Q: The target is a nucleoside deaminase from Alcaligenaceae: MTNTYVDSTELSPRDMKLLRQTIVLSEQSKNSGRHPFAALVADGNGTIVCMAGNNSMPPEGDPTQHAELRAAAEAAKLLSPEELAKCTLYTSAEPCCMCSGAIYWCGIGRVVYALAEEKLLELTGDHPENPTFSLPCREVFARGQRPVTVIGPLIEEEAAVPHHGFWT

The starting nanobody is: EVQLVESGGGLVQPGGSLRLSCAASGGTIYGALIGWFRQAPGKEREFVAAISQLLEYTAYADSVKGRFTISADNSKNTAYLQMNSLKPEDTAVYYCAKHDDFSLVDWGQGTLVTVSS

Co-folded model of the target and the binder:
């Protein structure tokens, strides 16, 4: 069995600022009537390339339009493979297995996430709009042919604030 | 429908200044990432500067740092690019772009900046 992901705790102040910005964006997603998730992609210099909230509910969206998938897909349209390998995707919640696959296929080299999927499940329970898959992103990345650096969970109490009261 | 209209381009001598405006209609700029990009003839479009007011975020390409300043005025729903110490290499069509949750990227039509003696 080949393990190709890299688990890390190395963080910069810039990483923490960008991660907190996804939490601000997740609150914006909630305030616009969507699920309180957001992601952004920053290049190797820390410049934000793109950002996205959740768009998983009809009629405007579809169930695949999670924040991480949308942000990764958009970054892939804008950047070369070499540039994408130096990018970090920041997300307010641990990417689900679908979004982990999207991050991998887009060639993004590093993921920093706030709210763990396990803790998100405690907030969402059996809510029909978020039937949590419970397959950790690290398990997805471990099956790939290139490494993806993963950092998280981080600042979970802050990241959970937009979710309070949302799933009930 | 979101529309972006750039203005303020023109002919200027090296060392001069211009201020570009990007007026938005059909949507607010507050929660968006607003960027300026430029494209010289025969070259690919390149990043110049970006701002997000909600995120308290600004960024600049290395080639313009210290010379250009991006800002925004929510009451006018307009972003600005103040360009100082202009060089011939800054000659390009300048585009503003709005990136937000509903619209991945909306582009303006562009405004020409020519820096020439």
């Amino acid at each position: 069995m080949t393990n190709t992901y890299v688990d890390s705790t190395e963080l910069s102040p810039r990483d923490m600022k960008l991660l907190r910005q996804t939490i601000v964006l997740s609150e914006q997603s909630k305030n616009s009537g969507r699920h309180p998730f957001a992601a952004l992609v920053a290049d190797g210099n820390g410049t934000i390339v793109c950002m996205a909230g959740n768009n998983s509910m009809p009629p405007e969206g579809d169930p695949t339009q999670h924040a991480e998938l949308r942000a990764a897909a958009e970054a892939a349209k804008l950047l070369s493979p070499e540039e994408l390998a130096k990018c970090t995707l920041y997300t307010s919640a641990e990417p689900c297995c679908m979004c982990s696959g999207a991050i991998y296929w887009c060639g993004i080299g590093r993921v920093v996430y706030a709210l763990a999927e396990e803790k998100l499940l405690e907030l969402t329970g059996d809510h029909p709009e978020n039937p949590t898959f419970s397959l950790p992103c690290r398990e997805v990345f471990a099956r790939g042919q290139r490494p993806v650096t993963v950092i998280g969970p981080l600042i979970e109490e802050e990241a959970a604030v937009p979710h309070h009261g949302f799933w009930t | 429908e979101v529309q972006l209209v750039e203005s303020g381009g023109g002919l200027v001598q090296p060392g001069g200044s211009l201020r570009l405006s990007c007026a938005a209609s059909g949507g607010t700029i507050y929660g968006a990432l607003i960027g300026w990009f430029r494209q010289a003839p025969g070259k690919e479009r390149e990043f110049v500067a970006a701002i997000s007011q909600l995120l308290e975020y600004t960024a600049y390409a290395d080639s313009v740092k210290g010379r250009f300043t991006i800002s925004a005025d929510n009451s006018k729903n307009t972003a600005y690019l103040q360009m100082n110490s202009l060089k011939p290499e800054d000659t390009a069509v300048y585009y503003c772009a709005k990136h937000d949750d509903f619209s991945l990227v909306d582009w303006g039509q562009g405004t020409l900046v020519t820096v020439s003696s």

A: Every structure and binding outcome here is computed, not measured.

Q: What do A32P and A59W do to the nanobody?

A: A32 in CDR1 grazes target M51, and A59 in CDR2 grazes target T47. The pair is predicted to impair binding severely, with no reliable pose. Proline may distort the loop, or tryptophan may be too bulky.

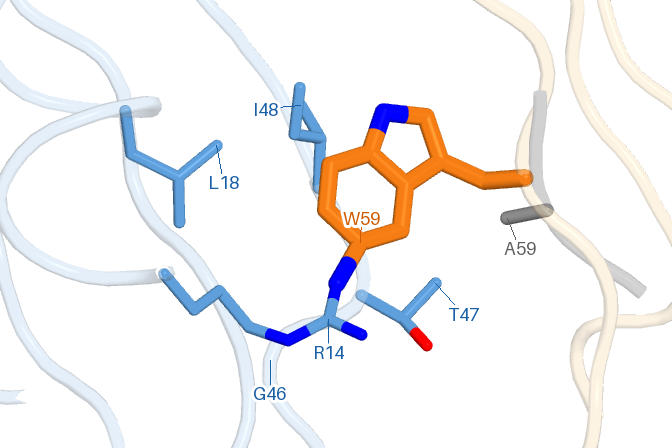
A59W near target G46, T47 and I48, with the old side chain gray, the new one orange and target residues blue. The close-ups each come from a single predicted structure, whose polar contacts are dashed; the text counts only contacts that most of the models share.

Q: What about L55Q with L104I?

A: L55 in CDR2 rests on the target's helical Q21, V24 and L25, while L104 in CDR3 skims target E74 and K77. The predicted loss is large, and the mutant has no dependable placement. Polar glutamine may suit that greasy patch poorly, though neither replacement is isolated.

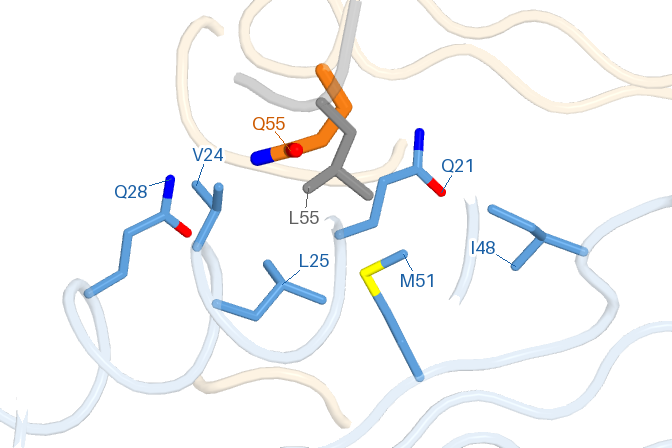
L55Q beside target Q21, V24 and L25.

Q: And S52N with D101L?

A: S52 in CDR2 has no stable contact, while D101 in CDR3 forms salt bridges with target R34 and R70. This mutant is predicted to improve binding and becomes the working design. L101 gives up the bridges to nestle among target L25, Q28, S29, M51, A52 and G53, bonding backbone to backbone with G53. Binder F102 gains target S29 and G53, while N52 merely brushes M51. Nonpolar packing plausibly outweighs the lost charge pairs, but either replacement could contribute.

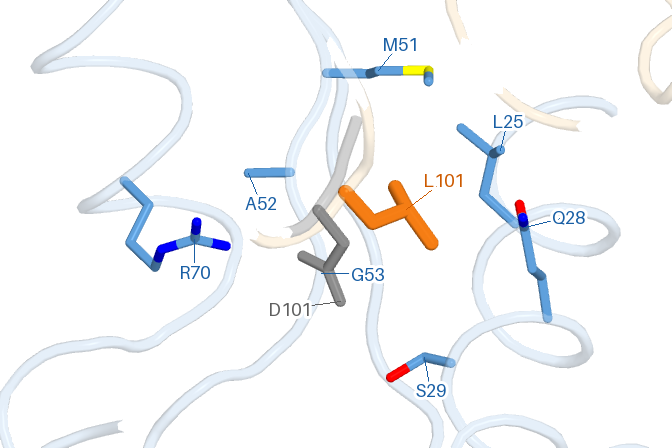
D101L among target L25, Q28, S29, M51, A52, G53 and R70.

Q: How do T28A and L104S fare?

A: Binder T28 in CDR1 makes no lasting contact, and L104 only skims target E74 and K77. There is a predicted gain, so both are kept. S104 hydrogen-bonds to target K77, while A28 stays off the interface. A small polar residue may suit this charged edge, although its share is unclear.

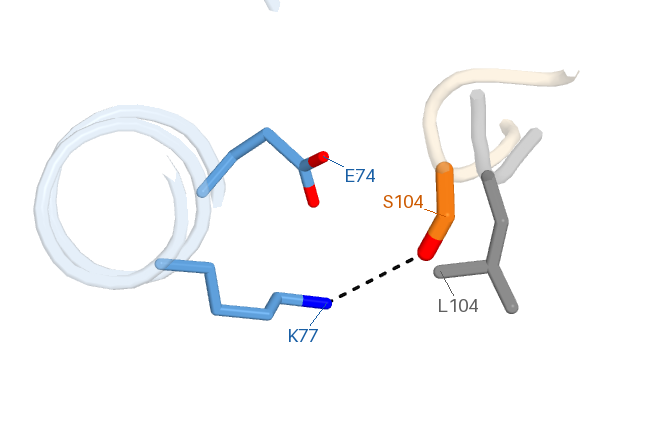
L104S beside target E74 and K77.

Q: What happens with D100E and L101F?

A: In CDR3, D100 brushes target M51, and L101 fills the pocket around target L25 and G53. A large predicted loss follows. E100 holds no contact, and F101 reaches target A38 but loses the backbone bond to G53. The ring may push the loop out of register.

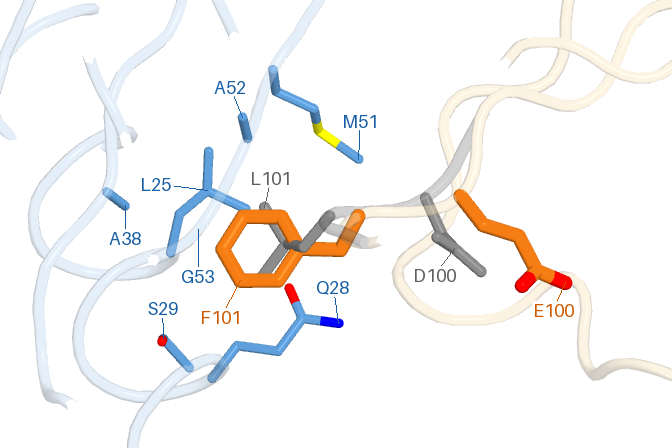
L101F and D100E with target L25, A38, M51 and G53.

Q: And L33N with L55F?

A: L33 in CDR1 lies against target I48 and M51, and L55 against target Q21, V24 and L25. These replacements are predicted to impair binding greatly, and no convincing complex emerges. Asparagine probably covers the hydrophobic patch poorly, and phenylalanine may crowd the helix.

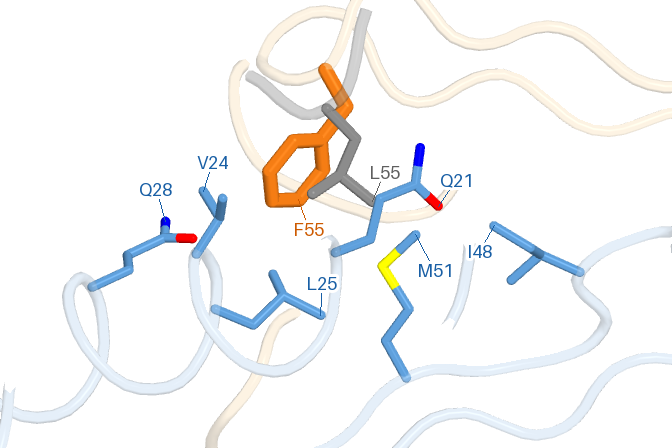
L55F near target Q21, V24, L25 and I48.

Q: What do G31Q and A32I change?

A: Both CDR1 residues lightly touch target M51, and G31 also grazes target Q28. Predicted binding is about the same, so neither is kept. Q31 leans on and hydrogen-bonds to target Q28, I32 still grazes M51, and binder S104 bonds to target E74. Such bonds may only replace ones made with water.

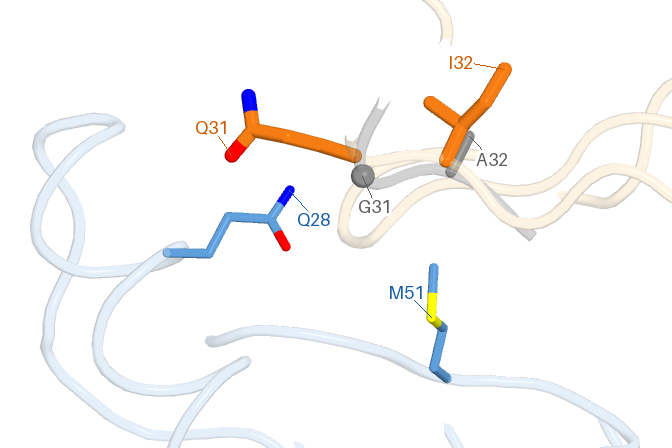
G31Q and A32I beside target Q28 and M51.

Q: What about H99N alone?

A: H99 in CDR3 contacts target C50, M51 and E74, and hydrogen-bonds to the M51 backbone. The replacement is predicted to improve binding and joins the working design. N99 retains that bond and the C50 contact, while binder V105 now meets target E74. The smaller side chain may let the loop settle better.

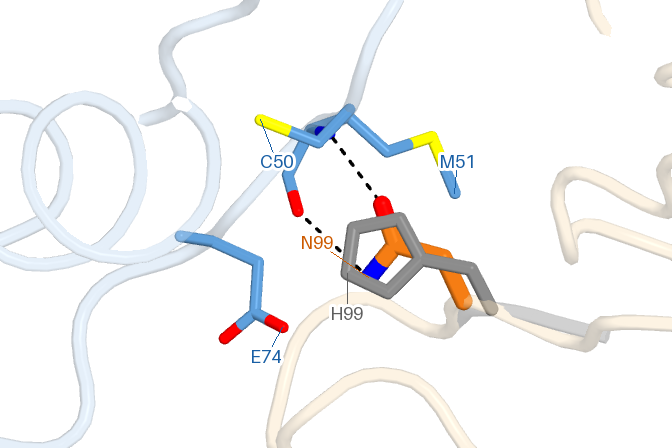
H99N with target C50, M51 and E74.

Q: And L55F by itself?

A: Besides covering target Q21, V24 and L25, L55 has a backbone hydrogen bond to Q21. The result is a predicted loss. F55 touches the same residues but drops the bond, suggesting that the ring displaces the backbone.

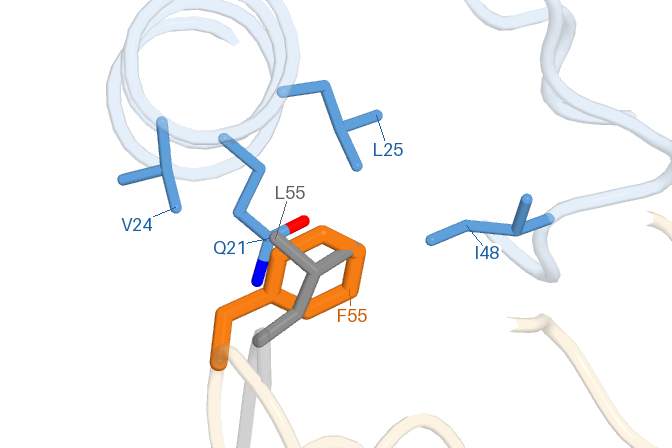
L55F against target Q21, V24, L25 and I48.

Q: How about L101Y with S103W?

A: L101 occupies its pocket, and S103 in CDR3 just reaches target R70. The pair is predicted to impair binding sharply. Y101 keeps the backbone bonds and adds a hydrogen bond to target Q28, but loses S29. W103 meets target E60, and binder F102 leaves target G53. Crowding by either ring is plausible.

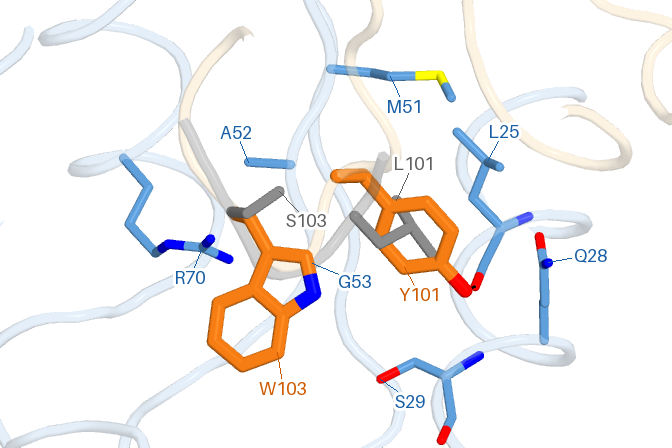
L101Y and S103W near target Q28, S29, G53 and R70.

Q: What follows from N52K with L101F?

A: Binder N52 brushes target M51, which also lines the L101 pocket. The predicted loss is large, with no trustworthy pose. Every mutant with a ring at 101 fares badly, suggesting a size limit, although each carries a second replacement.

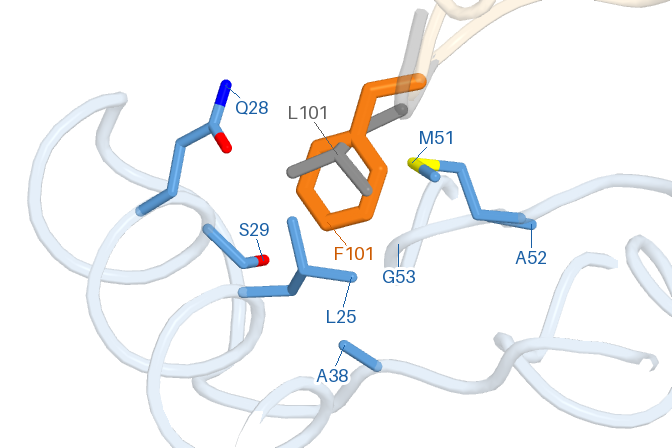
L101F near target L25, A38, M51 and G53.

Q: And G31T?

A: G31 lightly touches target Q28 and M51. Predicted binding hardly moves, and glycine stays. T31 rests against target Q28, but extra contact here again seems to add little.

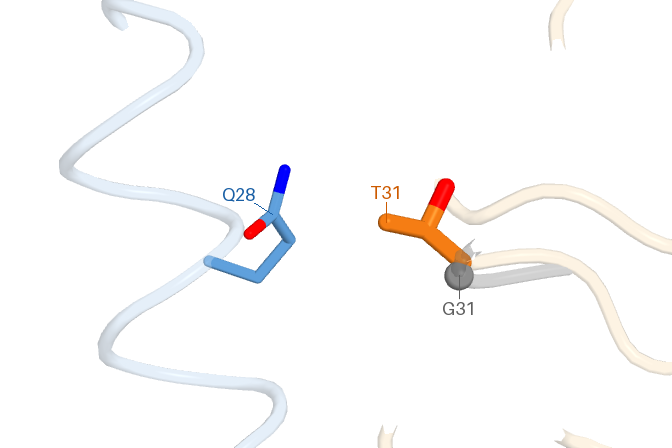
G31T beside target Q28.

Q: What about L101I with S104L?

A: L101 sits in its pocket, while S104 by now only grazes target E74 and K77. There is no clear predicted change, so the working design stands. I101 keeps both backbone bonds and most packing, though not target M51. L104 meets target E74, and binder F102 trades target S29 and G53 for Q28. Isoleucine seems to fit, and serine at 104 looks dispensable, unless opposing effects cancel.

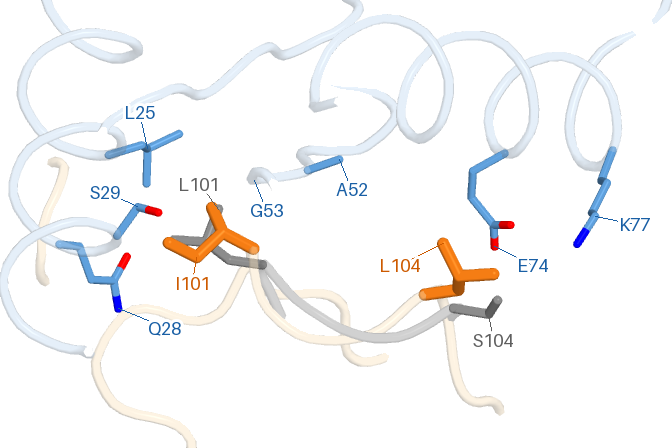
L101I and S104L with target L25, G53, E74 and K77.

Q: How does S103N fare?

A: S103 has only glancing contact with target R70. Binding is predicted to stay level, so serine remains. N103 is equally peripheral, which probably explains the tolerance.

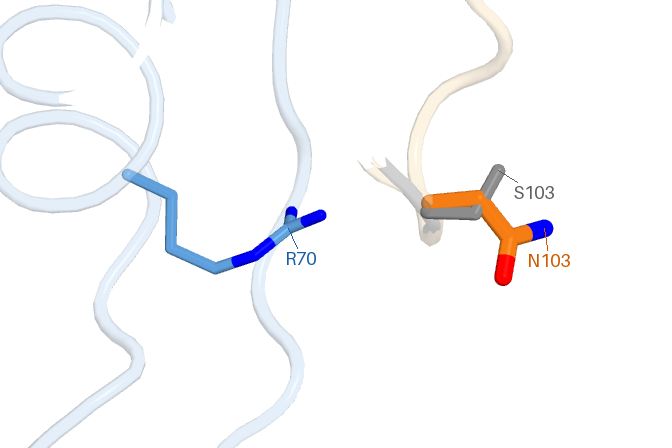
S103N beside target R70.

Q: And L55I?

A: L55 covers target Q21, V24 and L25. This mutant is predicted to bind about equally well and is not adopted. I55 preserves the packing and the backbone bond to Q21, so a similarly sized aliphatic residue appears sufficient.

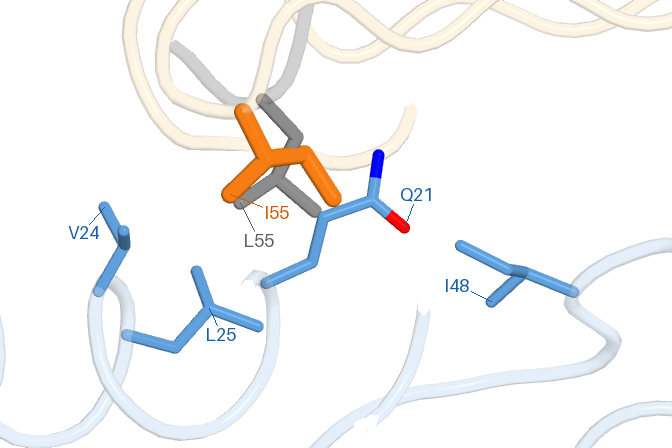
L55I against target Q21, V24, L25 and I48.

Q: What do L33F and L55W do?

A: L33 covers target I48 and M51, and L55 holds the helix at target Q21. Together they bring a large predicted loss. F33 keeps its partners, while W55 reaches target L40, I48 and M51 but loses V24 and the Q21 bond. Binder F37 and V105 gain target L78, yet binder L54 loses target V24 and Q28. The added bulk may pry CDR2 off the helix.

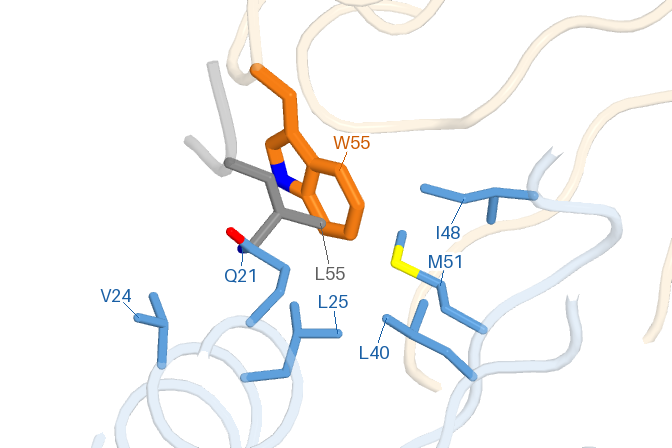
L55W among target Q21, V24, L25, L40, I48 and M51.

Q: And L54V with D100L?

A: L54 in CDR2 lies on target V24 and Q28, and D100 brushes target M51. This mutant is predicted to impair binding heavily and cannot be placed reliably. Valine may fall short of the helix, or aspartate may help shape CDR3.

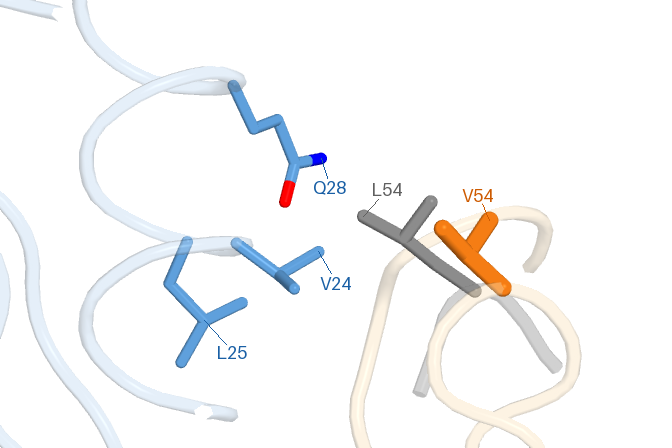
L54V, laid onto the earlier design's pose, near target V24, L25 and Q28.

Q: Which design comes out best?

A: The working design with T28A, S52N, H99N, D101L and L104S, a large predicted gain over the start, with a confidently modelled interface: EVQLVESGGGLVQPGGSLRLSCAASGGAIYGALIGWFRQAPGKEREFVAAINQLLEYTAYADSVKGRFTISADNSKNTAYLQMNSLKPEDTAVYYCAKNDLFSSVDWGQGTLVTVSS

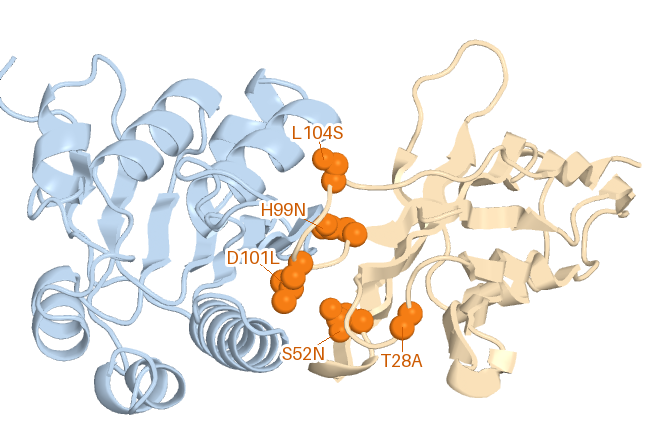
The final complex, with the target pale blue, the binder pale orange and side chains that differ from the start as orange spheres.

Q: What does this target want from a binder?

A: The predictions favor medium-sized aliphatic side chains supported by backbone hydrogen bonds. Leucine or isoleucine suits binder position 101, in the pocket by target L25 and G53, and position 55, on the helix at target Q21. At 99, asparagine is preferred to histidine for bonding to the target M51 backbone.

Around these, binder L33 covers target I48 and M51, and L54 covers target V24 and Q28. Binder F47, Y57, F102 and V105 complete the interface, though they are never varied. Positions 31 and 103 tolerate modest polar replacements without predicted benefit.

The predictions argue against aromatic rings at 55. Less certainly, since the evidence comes from paired replacements, they also disfavor rings at 101, polar residues at 33 or 55, and replacing D100. They favor a fit that preserves the backbone bonds over bulk that simply touches more of the target.